Researcher: A tyrosine on a loop between helices marks this site on the target, a Rap1a immunity protein domain-containing protein from Alphaproteobacteria. The binder is a nanobody, numbered sequentially along its chain.

Target: MKKWFVLSFAVTGLILMSAAPGNAFFELGKTLKIKCSSDPNSYDRAFCLGYISGIADTLKDGNKINDFKACIPDDVIEEQILAVVREFLKENPGNLQYTADDLVAFAFQDAFPCQ

Starting binder: QVQLVESGGGLVQAGGSLRLSCAASGRGSNFVVRGWFRQAPGKEREIVGAIDVLAGTEYYADSVRGRVTISRDYAQNTVYLQMNSLKPEDTAVYYCAATRQYPELGIISPDDLDYWGQGTQVTVSS

Predicted starting complex, target first:
Amino acid sequence: MKKWFVLSFAVTGLILMSAAPGNAFFELGKTLKIKCSSDPNSYDRAFCLGYISGIADTLKDGNKINDFKACIPDDVIEEQILAVVREFLKENPGNLQYTADDLVAFAFQDAFPCQ
Amino acid sequence: QVQLVESGGGLVQAGGSLRLSCAASGRGSNFVVRGWFRQAPGKEREIVGAIDVLAGTEYYADSVRGRVTISRDYAQNTVYLQMNSLKPEDTAVYYCAATRQYPELGIISPDDLDYWGQGTQVTVSS
């Protein structure tokens, strides 16, 4: 899916790159950032928490998303995974063009490395 | 401290092969873009190739297309540059470089890469 095509770009000078245009997904990094930054009592915040918890559950027990894996300890709570995601999306605005599932999985790989 | 360390350079005869390695370590070394650059004597530094880790896409300069491959080992946080059919004009210092976020303009240039290795010499003799 995300490996369908590559726009080759030549070095030195302008390199024209398309966003990873694979199939459309329900959520992008940009929109997830907005929802995860919403009021704690809002529908958008609840959406964010459900979304990232679903990704976290998928990664537990060694499952992968886009070849990313994470080793999330059993005692990590929802507030902690929210903090990881919020900080990653805030610090890395150039990455907001990617799909949210890949970004969240990548952020969890960074925060909870296996080994 | 984030560190990038190249290895695998050396002297090789034309037509030969080399595999360069770039090991990344330290907090914050889970990079989104990993690239290889080279600089020949008297020339400007140029891209050899790069990988967008999130999109899974690989990019290669026309001068090396078909002769080089970038691969990665997530467990060792290492990217490799496999170079085949080496030519004397491939002689250069090879650098790995990386950044934590994709350039917002969609263009990868040396100025967009925040972390650089010290370089490894590749010499191709005829």
């Amino acid at each position: 899916m995300k490996k369908w095509f590559v726009l080759s770009f030549a070095v030195t000078g302008l390199i024209l790159m398309s966003a990873a245009p694979g199939n459309a997904f329900f959520e992008l990094g940009k929109t997830l950032k907005i929802k995860c930054s919403s009021d704690p009592n809002s529908y958008d915040r609840a959406f964010c928490l459900g979304y990232i918890s679903g990704i976290a559950d998928t990664l537990k027990d060694g499952n992968k998303i886009n070849d990313f894996k994470a080793c999330i300890p059993d005692d990590v709570i929802e507030e902690q995974i929210l903090a990881v995601v919020r900080e990653f999306l805030k610090e890395n605005p150039g990455n907001l063009q990617y799909t949210a599932d890949d970004l969240v999985a990548f952020a969890f790989q960074d925060a909870f490395p296996c080994q | 401290q984030v560190q990038l360390v190249e290895s695998g350079g050396g002297l090789v005869q034309a037509g030969g092969s080399l595999r360069l390695s770039c090991a990344a370590s330290g907090r914050g070394s889970n990079f989104v873009v990993r690239g290889w650059f080279r600089q020949a004597p008297g020339k400007e530094r140029e891209i050899v190739g790069a990988i967008d880790v999130l999109a899974g896409t690989e990019y290669y300069a026309d001068s090396v297309r078909g002769r080089v491959t970038i691969s990665r080992d997530y467990a060792q946080n290492t990217v490799y540059l496999q170079m085949n059919s080496l030519k004397p004009e491939d002689t250069a210092v090879y650098y790995c470089a990386a950044t934590r976020q994709y350039p917002e303009l969609g263009i990868i240039s040396p100025d967009d890469l925040d972390y650089w290795g010290q370089g490894t010499q590749v010499t191709v003799s005829s």

Modeller: That tyrosine is Tyr98. Binder CDR1 lies against target Tyr98 and Phe106, CDR2 reaches Tyr98 and Phe68, and CDR3 meets the stretch from Asn92 to Tyr98. Nothing here has been made or tested; structures and binding effects alike are predictions.

Researcher: Each mutant builds on the incumbent, the best design so far. Binder Asn30 hydrogen-bonds to target Gln109 and the Phe106 backbone, and Asp52 to target Tyr98. Is p.Asn30Leu with p.Asp52Leu positive, negative or null for affinity?

Modeller: Negative, the predictions suggest. The binder docks differently, with Leu30 among target Phe68, Tyr98, Leu103 and Phe106, and Leu52 without a lasting partner. Leucine side chains cannot hydrogen-bond, which may explain the rearrangement.

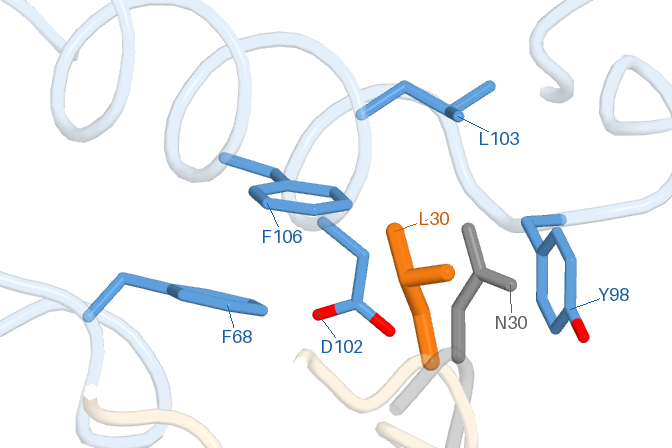
Binder p.Asn30Leu near target Phe68, Tyr98 and Phe106, with the old side chain gray, the new orange and target residues blue. In every panel, a dashed line is a polar contact in that particular model; only those that persist from model to model count as bonds in the text.

Researcher: Binder Tyr102 rests on target Tyr98 and bonds through its backbone to Asn95; Gly106 has no regular partner. How would p.Tyr102Glu with p.Gly106Ile fare?

Modeller: Likely far worse than the incumbent. No reliable complex emerges. Glutamate may cover the target's ring poorly, or isoleucine may restrict a loop that needs glycine's flexibility.

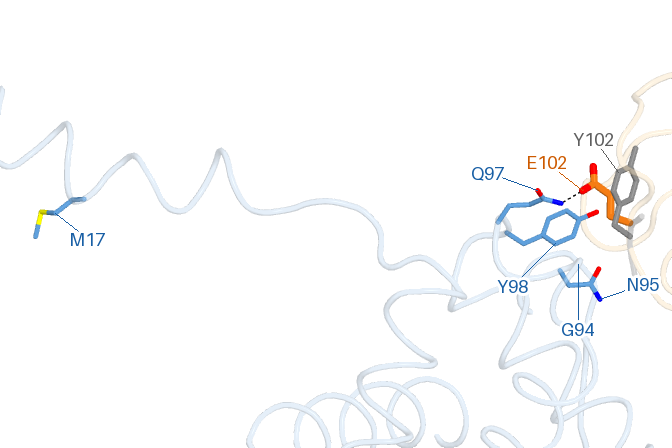
Binder p.Tyr102Glu near target Asn95, Gln97 and Tyr98.

Researcher: Take that same Tyr102, plus binder Val33, which makes no lasting contact. Would p.Val33Ile with p.Tyr102Arg impair recognition?

Modeller: No, predicted recognition improves, and this becomes the incumbent. In a shifted pose, Arg102 keeps the Asn95 and Tyr98 contacts and hydrogen-bonds to target Gln97 and the Ser18 backbone. It and Ile33 both meet target Met17. Arginine's long stem and polar tip plausibly suit this mixed surface, though either substitution could contribute.

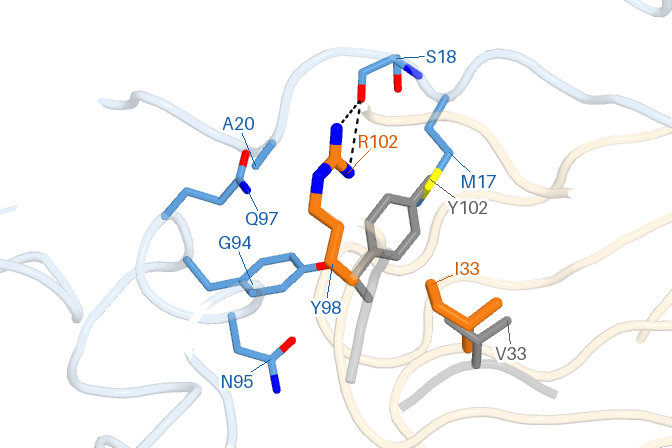
Binder p.Tyr102Arg and p.Val33Ile near target Met17, Gln97 and Tyr98.

Researcher: Binder Val32 touches target Tyr98 and Phe106, Gln101 meets Asn92 and bonds to the Gly94 backbone, and Ile107 touches Leu14. How do p.Val32Pro, p.Gln101Glu and p.Ile107Ala together change binding?

Modeller: They erode predicted binding severely, leaving no credible placement. Proline could distort CDR1 beside the target's aromatic rings, but the three effects are entangled.

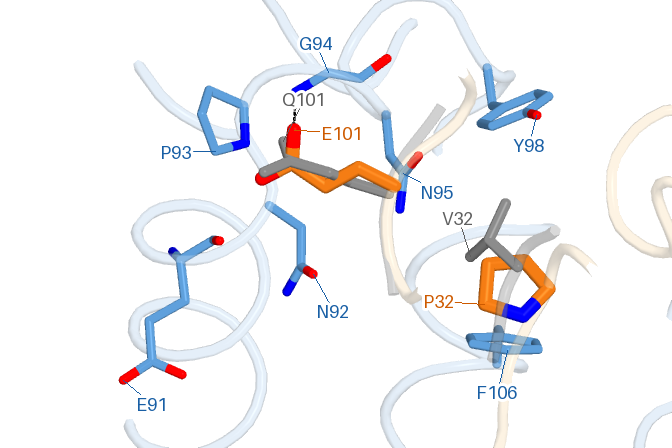
Binder p.Gln101Glu and p.Val32Pro near target Asn92, Tyr98 and Phe106.

Researcher: Binder Asp52 bonds to target Tyr98 and touches Met17, while Ile108 pairs backbones with target Ile15. Does p.Asp52Met with p.Ile108Tyr qualify as an improvement?

Modeller: It doesn't; expected binding falls steeply, and the docking becomes uncertain. Methionine gives up the carboxylate that bonds to Tyr98, and the bulkier tyrosine may disturb the backbone pairing.

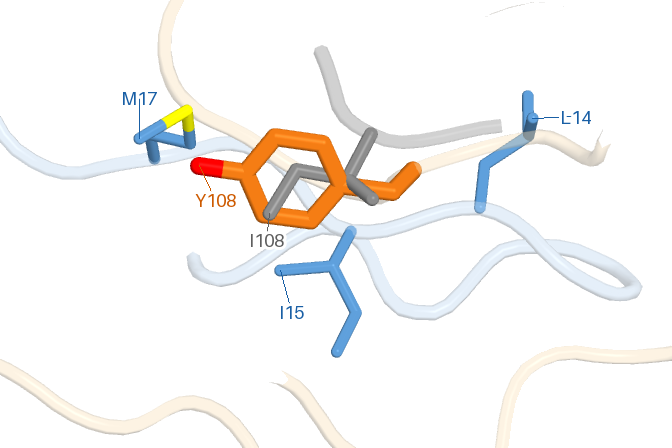
Binder p.Ile108Tyr near target Leu14, Ile15 and Met17.

Researcher: Binder Arg102 spans target Met17, Gln97 and Tyr98, and Ile108 still lies along Ile15. Up, down or flat after p.Arg102Glu with p.Ile108Pro?

Modeller: Down, as modelled. Glu102 bonds to target Asn95, Gln97 and Tyr98, but the pose shifts and contacts around Ile15 and Met17 disappear. Proline lacks a backbone NH, which could undo the pairing there.

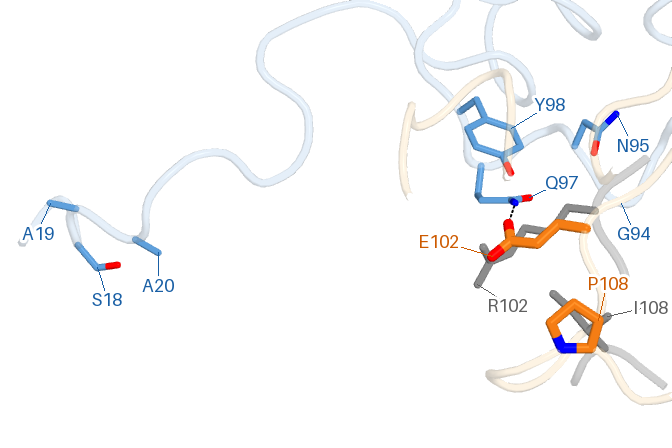
Binder p.Arg102Glu and p.Ile108Pro near target Ser18, Gln97 and Tyr98.

Researcher: Binder Phe31 only grazes target Phe106, and Gln101 bonds to the Gly94 backbone. How do you rate p.Phe31Trp with p.Gln101Thr?

Modeller: Negative for predicted affinity. The larger Trp31 gains no real contact, Thr101 bonds to target Asn92 instead, and binder Tyr74 leaves target Phe68. Threonine may be too short for the original bond, or tryptophan may crowd CDR1.

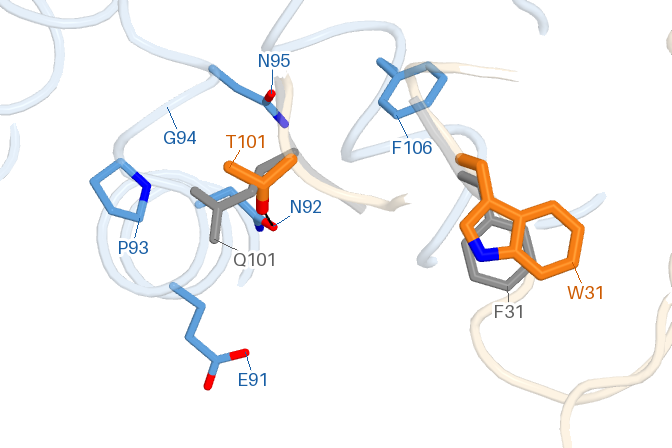
Binder p.Gln101Thr and p.Phe31Trp near target Asn92, Gly94 and Phe106.

Researcher: Again Phe31, now with binder Arg34, which has no consistent target partner. How would p.Phe31Met with p.Arg34Thr compare?

Modeller: Likely better, so both carry forward. Met31 still just brushes target Phe106, and Thr34 stays off the interface. Binder Val53 gains a backbone bond to target Asn66 while other contacts fade, so the contacts leave the gain unexplained.

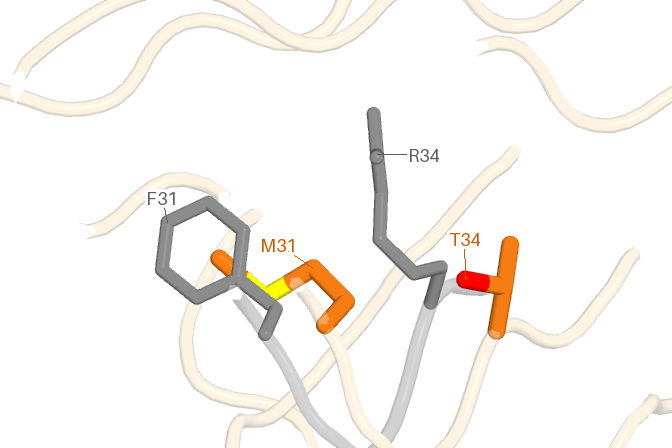
Binder p.Phe31Met and p.Arg34Thr, with no target residue close enough to draw.

Researcher: Binder Val32 sits against target Tyr98 and Phe106; Leu113 is off the interface. True or false: p.Val32Ile with p.Leu113Thr impairs recognition?

Modeller: True, and heavily, by prediction. Ile32 meets the same rings, but the pose shifts, costing binder Arg102 its bond to target Gln97 and binder Tyr74 its Asp67 contact. The space may be too tight for isoleucine, or Leu113 may support CDR3 internally.

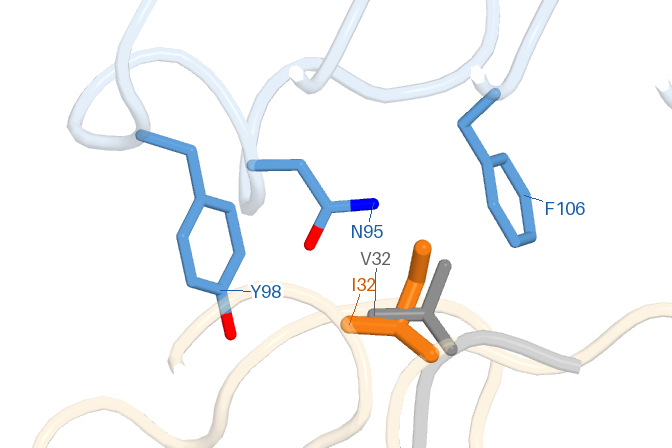
Binder p.Val32Ile near target Asn95, Tyr98 and Phe106.

Researcher: Binder Asn30 now touches target Phe106 and bonds to Asp110, and Leu113 has no partner. What does p.Asn30Leu with p.Leu113Phe do?

Modeller: It sharply weakens predicted binding, with no dependable complex. Leucine cannot donate a hydrogen bond to that aspartate, a plausible cost, although Phe113 may share the blame.

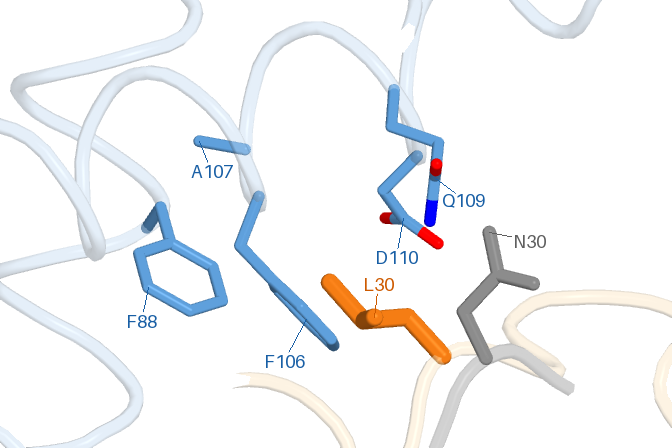
Binder p.Asn30Leu near target Phe106, Gln109 and Asp110.

Researcher: Binder Leu54 nestles among target Phe68, Tyr98, Asp102, Leu103 and Phe106. Would p.Leu54Tyr, together with p.Asn30Leu and p.Leu113Phe, merit a place on an improvements-only budget?

Modeller: No, computed binding is far below the incumbent's. The binder adopts another pose, with Leu30 in the vacated pocket and Tyr54 over by target Phe88 and Asn92. That pocket seems to prefer leucine to a large polar ring.

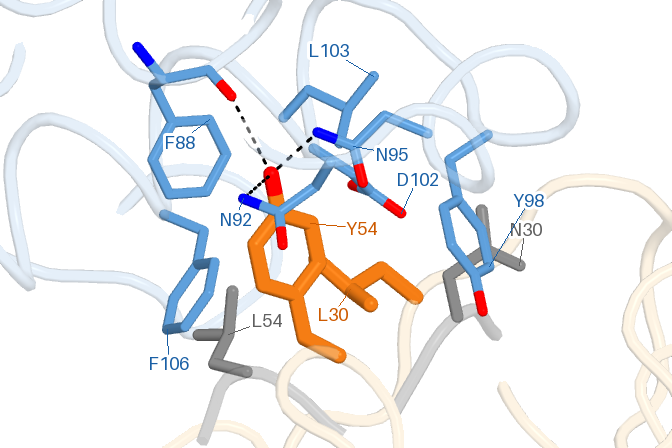
Binder p.Leu54Tyr and p.Asn30Leu near target Phe88, Tyr98 and Phe106.

Researcher: Binder Asp52 bonds to target Tyr98, which Ala55 skims. Which way does binding move with p.Asp52Gly and p.Ala55Val?

Modeller: Far down, in the prediction, and no convincing arrangement remains. Glycine removes the hydrogen-bonding side chain and may loosen CDR2, while valine could crowd the ring.

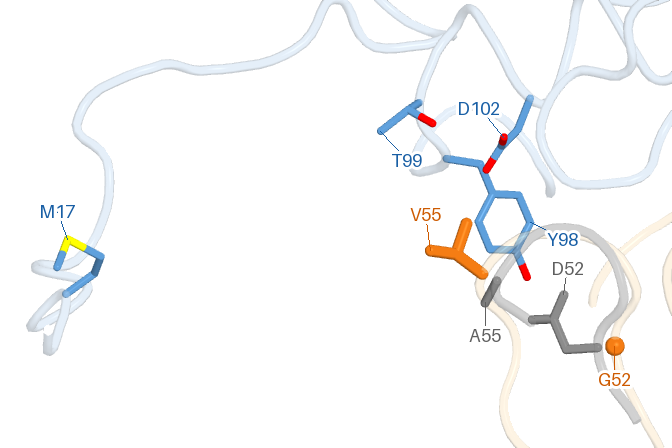
Binder p.Asp52Gly and p.Ala55Val near target Tyr98 and Asp102.

Researcher: Binder Gly28 lies at the fringe of target Asp110. Rate p.Gly28Glu with p.Asp52Thr, again at the Tyr98 partner.

Modeller: Strongly negative for expected affinity; the binder finds no trustworthy position. Glu28 may repel target Asp110, and threonine may not reproduce aspartate's bond. Every replacement of Asp52 so far loses, though always alongside another substitution.

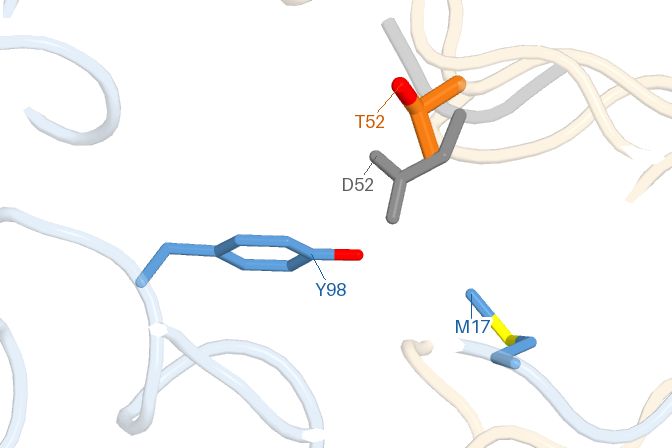
Binder p.Asp52Thr near target Met17 and Tyr98.

Researcher: Binder Gln101 meets target Asn92 and Gly94, and Arg102 bonds to Gln97 beside Tyr98. Where would p.Gln101Glu with p.Arg102Tyr stand?

Modeller: Likely on par with the incumbent, which stays. Despite a shifted pose, Glu101 keeps the Gly94 bond, and Tyr102 keeps the Asn95 bond while lying against Gln97 and Tyr98. Glu101 therefore looks tolerable, pointing to Pro32 or Ala107 in the earlier triple mutant.

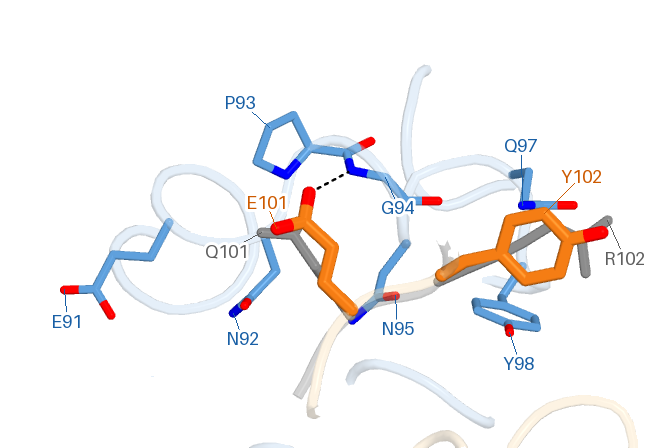
Binder p.Arg102Tyr and p.Gln101Glu near target Gly94, Gln97 and Tyr98.

Researcher: Binder Asn30 bonds to target Asp110, and Gly56 has no stable contact. Suppose I say p.Asn30Ser with p.Gly56Ser impairs recognition?

Modeller: Not so; modelled recognition improves, making this the incumbent. Ser30 keeps the Asp110 bond and Ser56 adds one to target Asn66. As the pose shifts, binder Pro103 gains a backbone bond to target Gln97, while binder Arg100 loses its Asp110 salt bridge. Small hydroxyl groups may suit these polar edges.

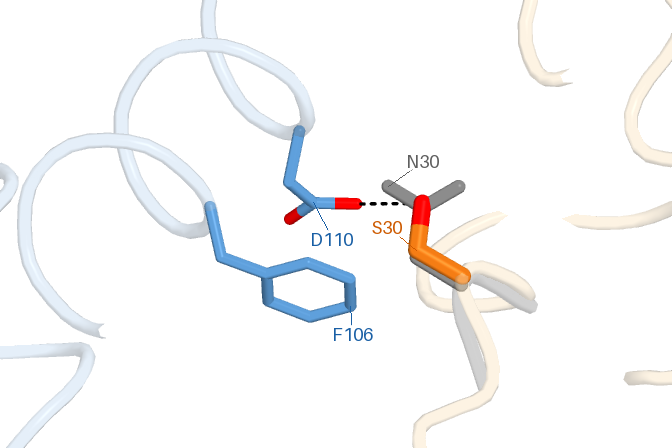
Binder p.Asn30Ser near target Phe106 and Asp110.

Researcher: Binder Ser30 touches target Phe106 and Asp110, and Gln101 still bonds to the Gly94 backbone. Briefly, what follows from p.Ser30Asn with p.Gln101Arg?

Modeller: Predicted binding erodes. Asn30 holds on to Asp110, but Arg101 touches only target Asn92, and binder Pro103 loses its Gln97 bond in a shifted pose. A looser grip by CDR3 may be responsible.

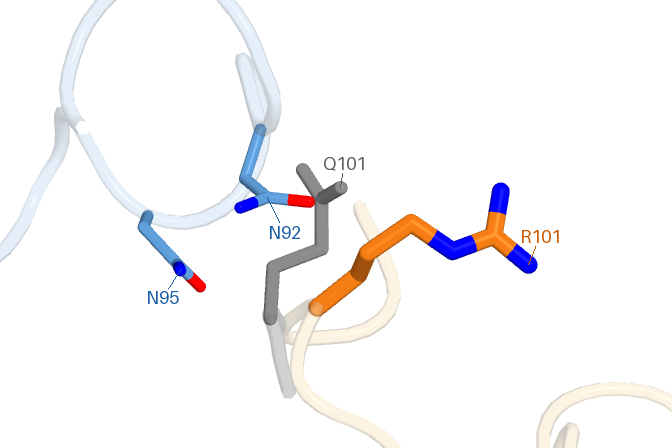
Binder p.Gln101Arg near target Asn92 and Asn95.

Researcher: In the incumbent, binder Pro103 has that backbone bond to target Gln97. Does p.Pro103Ile, combined with p.Ser30Asn and p.Gln101Arg, make the budget?

Modeller: It does; predicted binding rises, and all three carry forward. Ile103 has no lasting target contact, yet it alone distinguishes this mutant from the previous one. The pose shifts, binder Arg100 gains a salt bridge to target Glu91 and a backbone bond to Asn92, and binder Ala55 settles on Tyr98. Removing proline probably lets CDR3 rearrange.

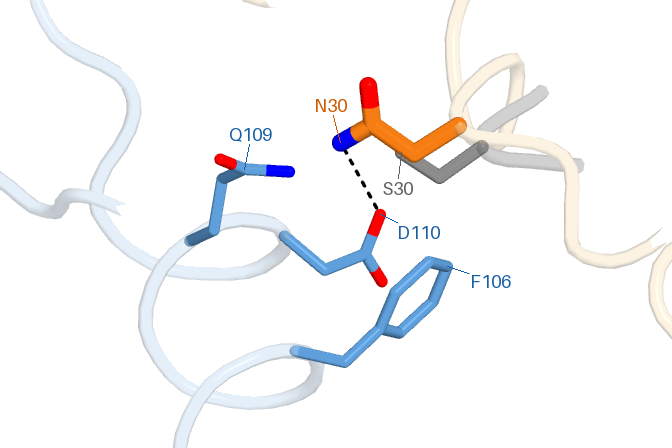
Binder p.Ser30Asn near target Phe106, Gln109 and Asp110.

Researcher: Binder Leu54 fills the pocket around target Phe68, Leu103 and Phe106, and Arg101 touches Asn92. Up, down or flat for p.Leu54Tyr with p.Arg101Gln?

Modeller: Steeply down, as computed, with no well-defined complex. Earlier incumbents accommodate Gln101, so an oversized Tyr54 is the likelier cause.

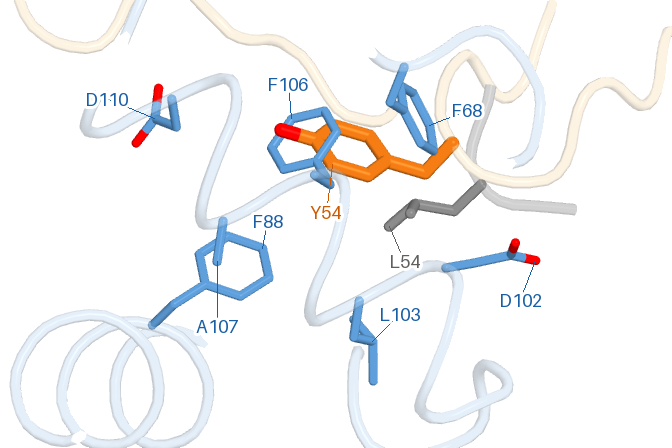
Binder p.Leu54Tyr near target Phe68, Leu103 and Phe106.

Researcher: Which design is best overall?

Modeller: The one carrying p.Phe31Met, p.Val33Ile, p.Arg34Thr, p.Gly56Ser, p.Gln101Arg, p.Tyr102Arg and p.Pro103Ile. It is predicted to bind far better than the start, with a confidently modelled interface.

Its sequence: QVQLVESGGGLVQAGGSLRLSCAASGRGSNMVITGWFRQAPGKEREIVGAIDVLASTEYYADSVRGRVTISRDYAQNTVYLQMNSLKPEDTAVYYCAATRRRIELGIISPDDLDYWGQGTQVTVSS

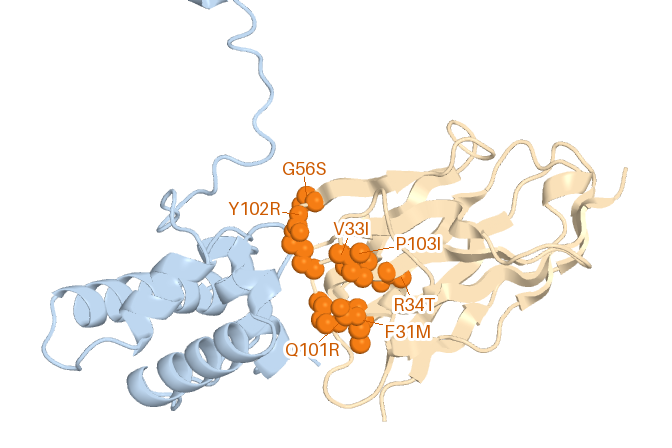
The whole final complex, target pale blue and binder pale orange, with side chains that differ from the start as orange spheres.

Researcher: What does this target want from a binder?

Modeller: The predictions favor compact nonpolar side chains against target Phe68, Tyr98 and Phe106: binder Val32, Val53, Ala55 and especially Leu54. Binder Asp52 supplies a hydrogen bond to Tyr98, and framework Tyr74 covers target Asp67 and Phe68.

At the rim, they favor asparagine or serine at binder position 30 for target Asp110, and Arg100 bridging target Glu91 and Asp110. Position 102 suits arginine or tyrosine, lying along target Tyr98 with its backbone bonded to Asn95. Position 101 is more permissive, and isoleucine at 103 appears to help indirectly. The contacts around target Met17 are absent from the final interface.

The predictions argue against leucine at binder position 30, tyrosine at 54, glutamate at 102, and replacing Val32 or Asp52, although each of those warnings rests on mutants that combine substitutions.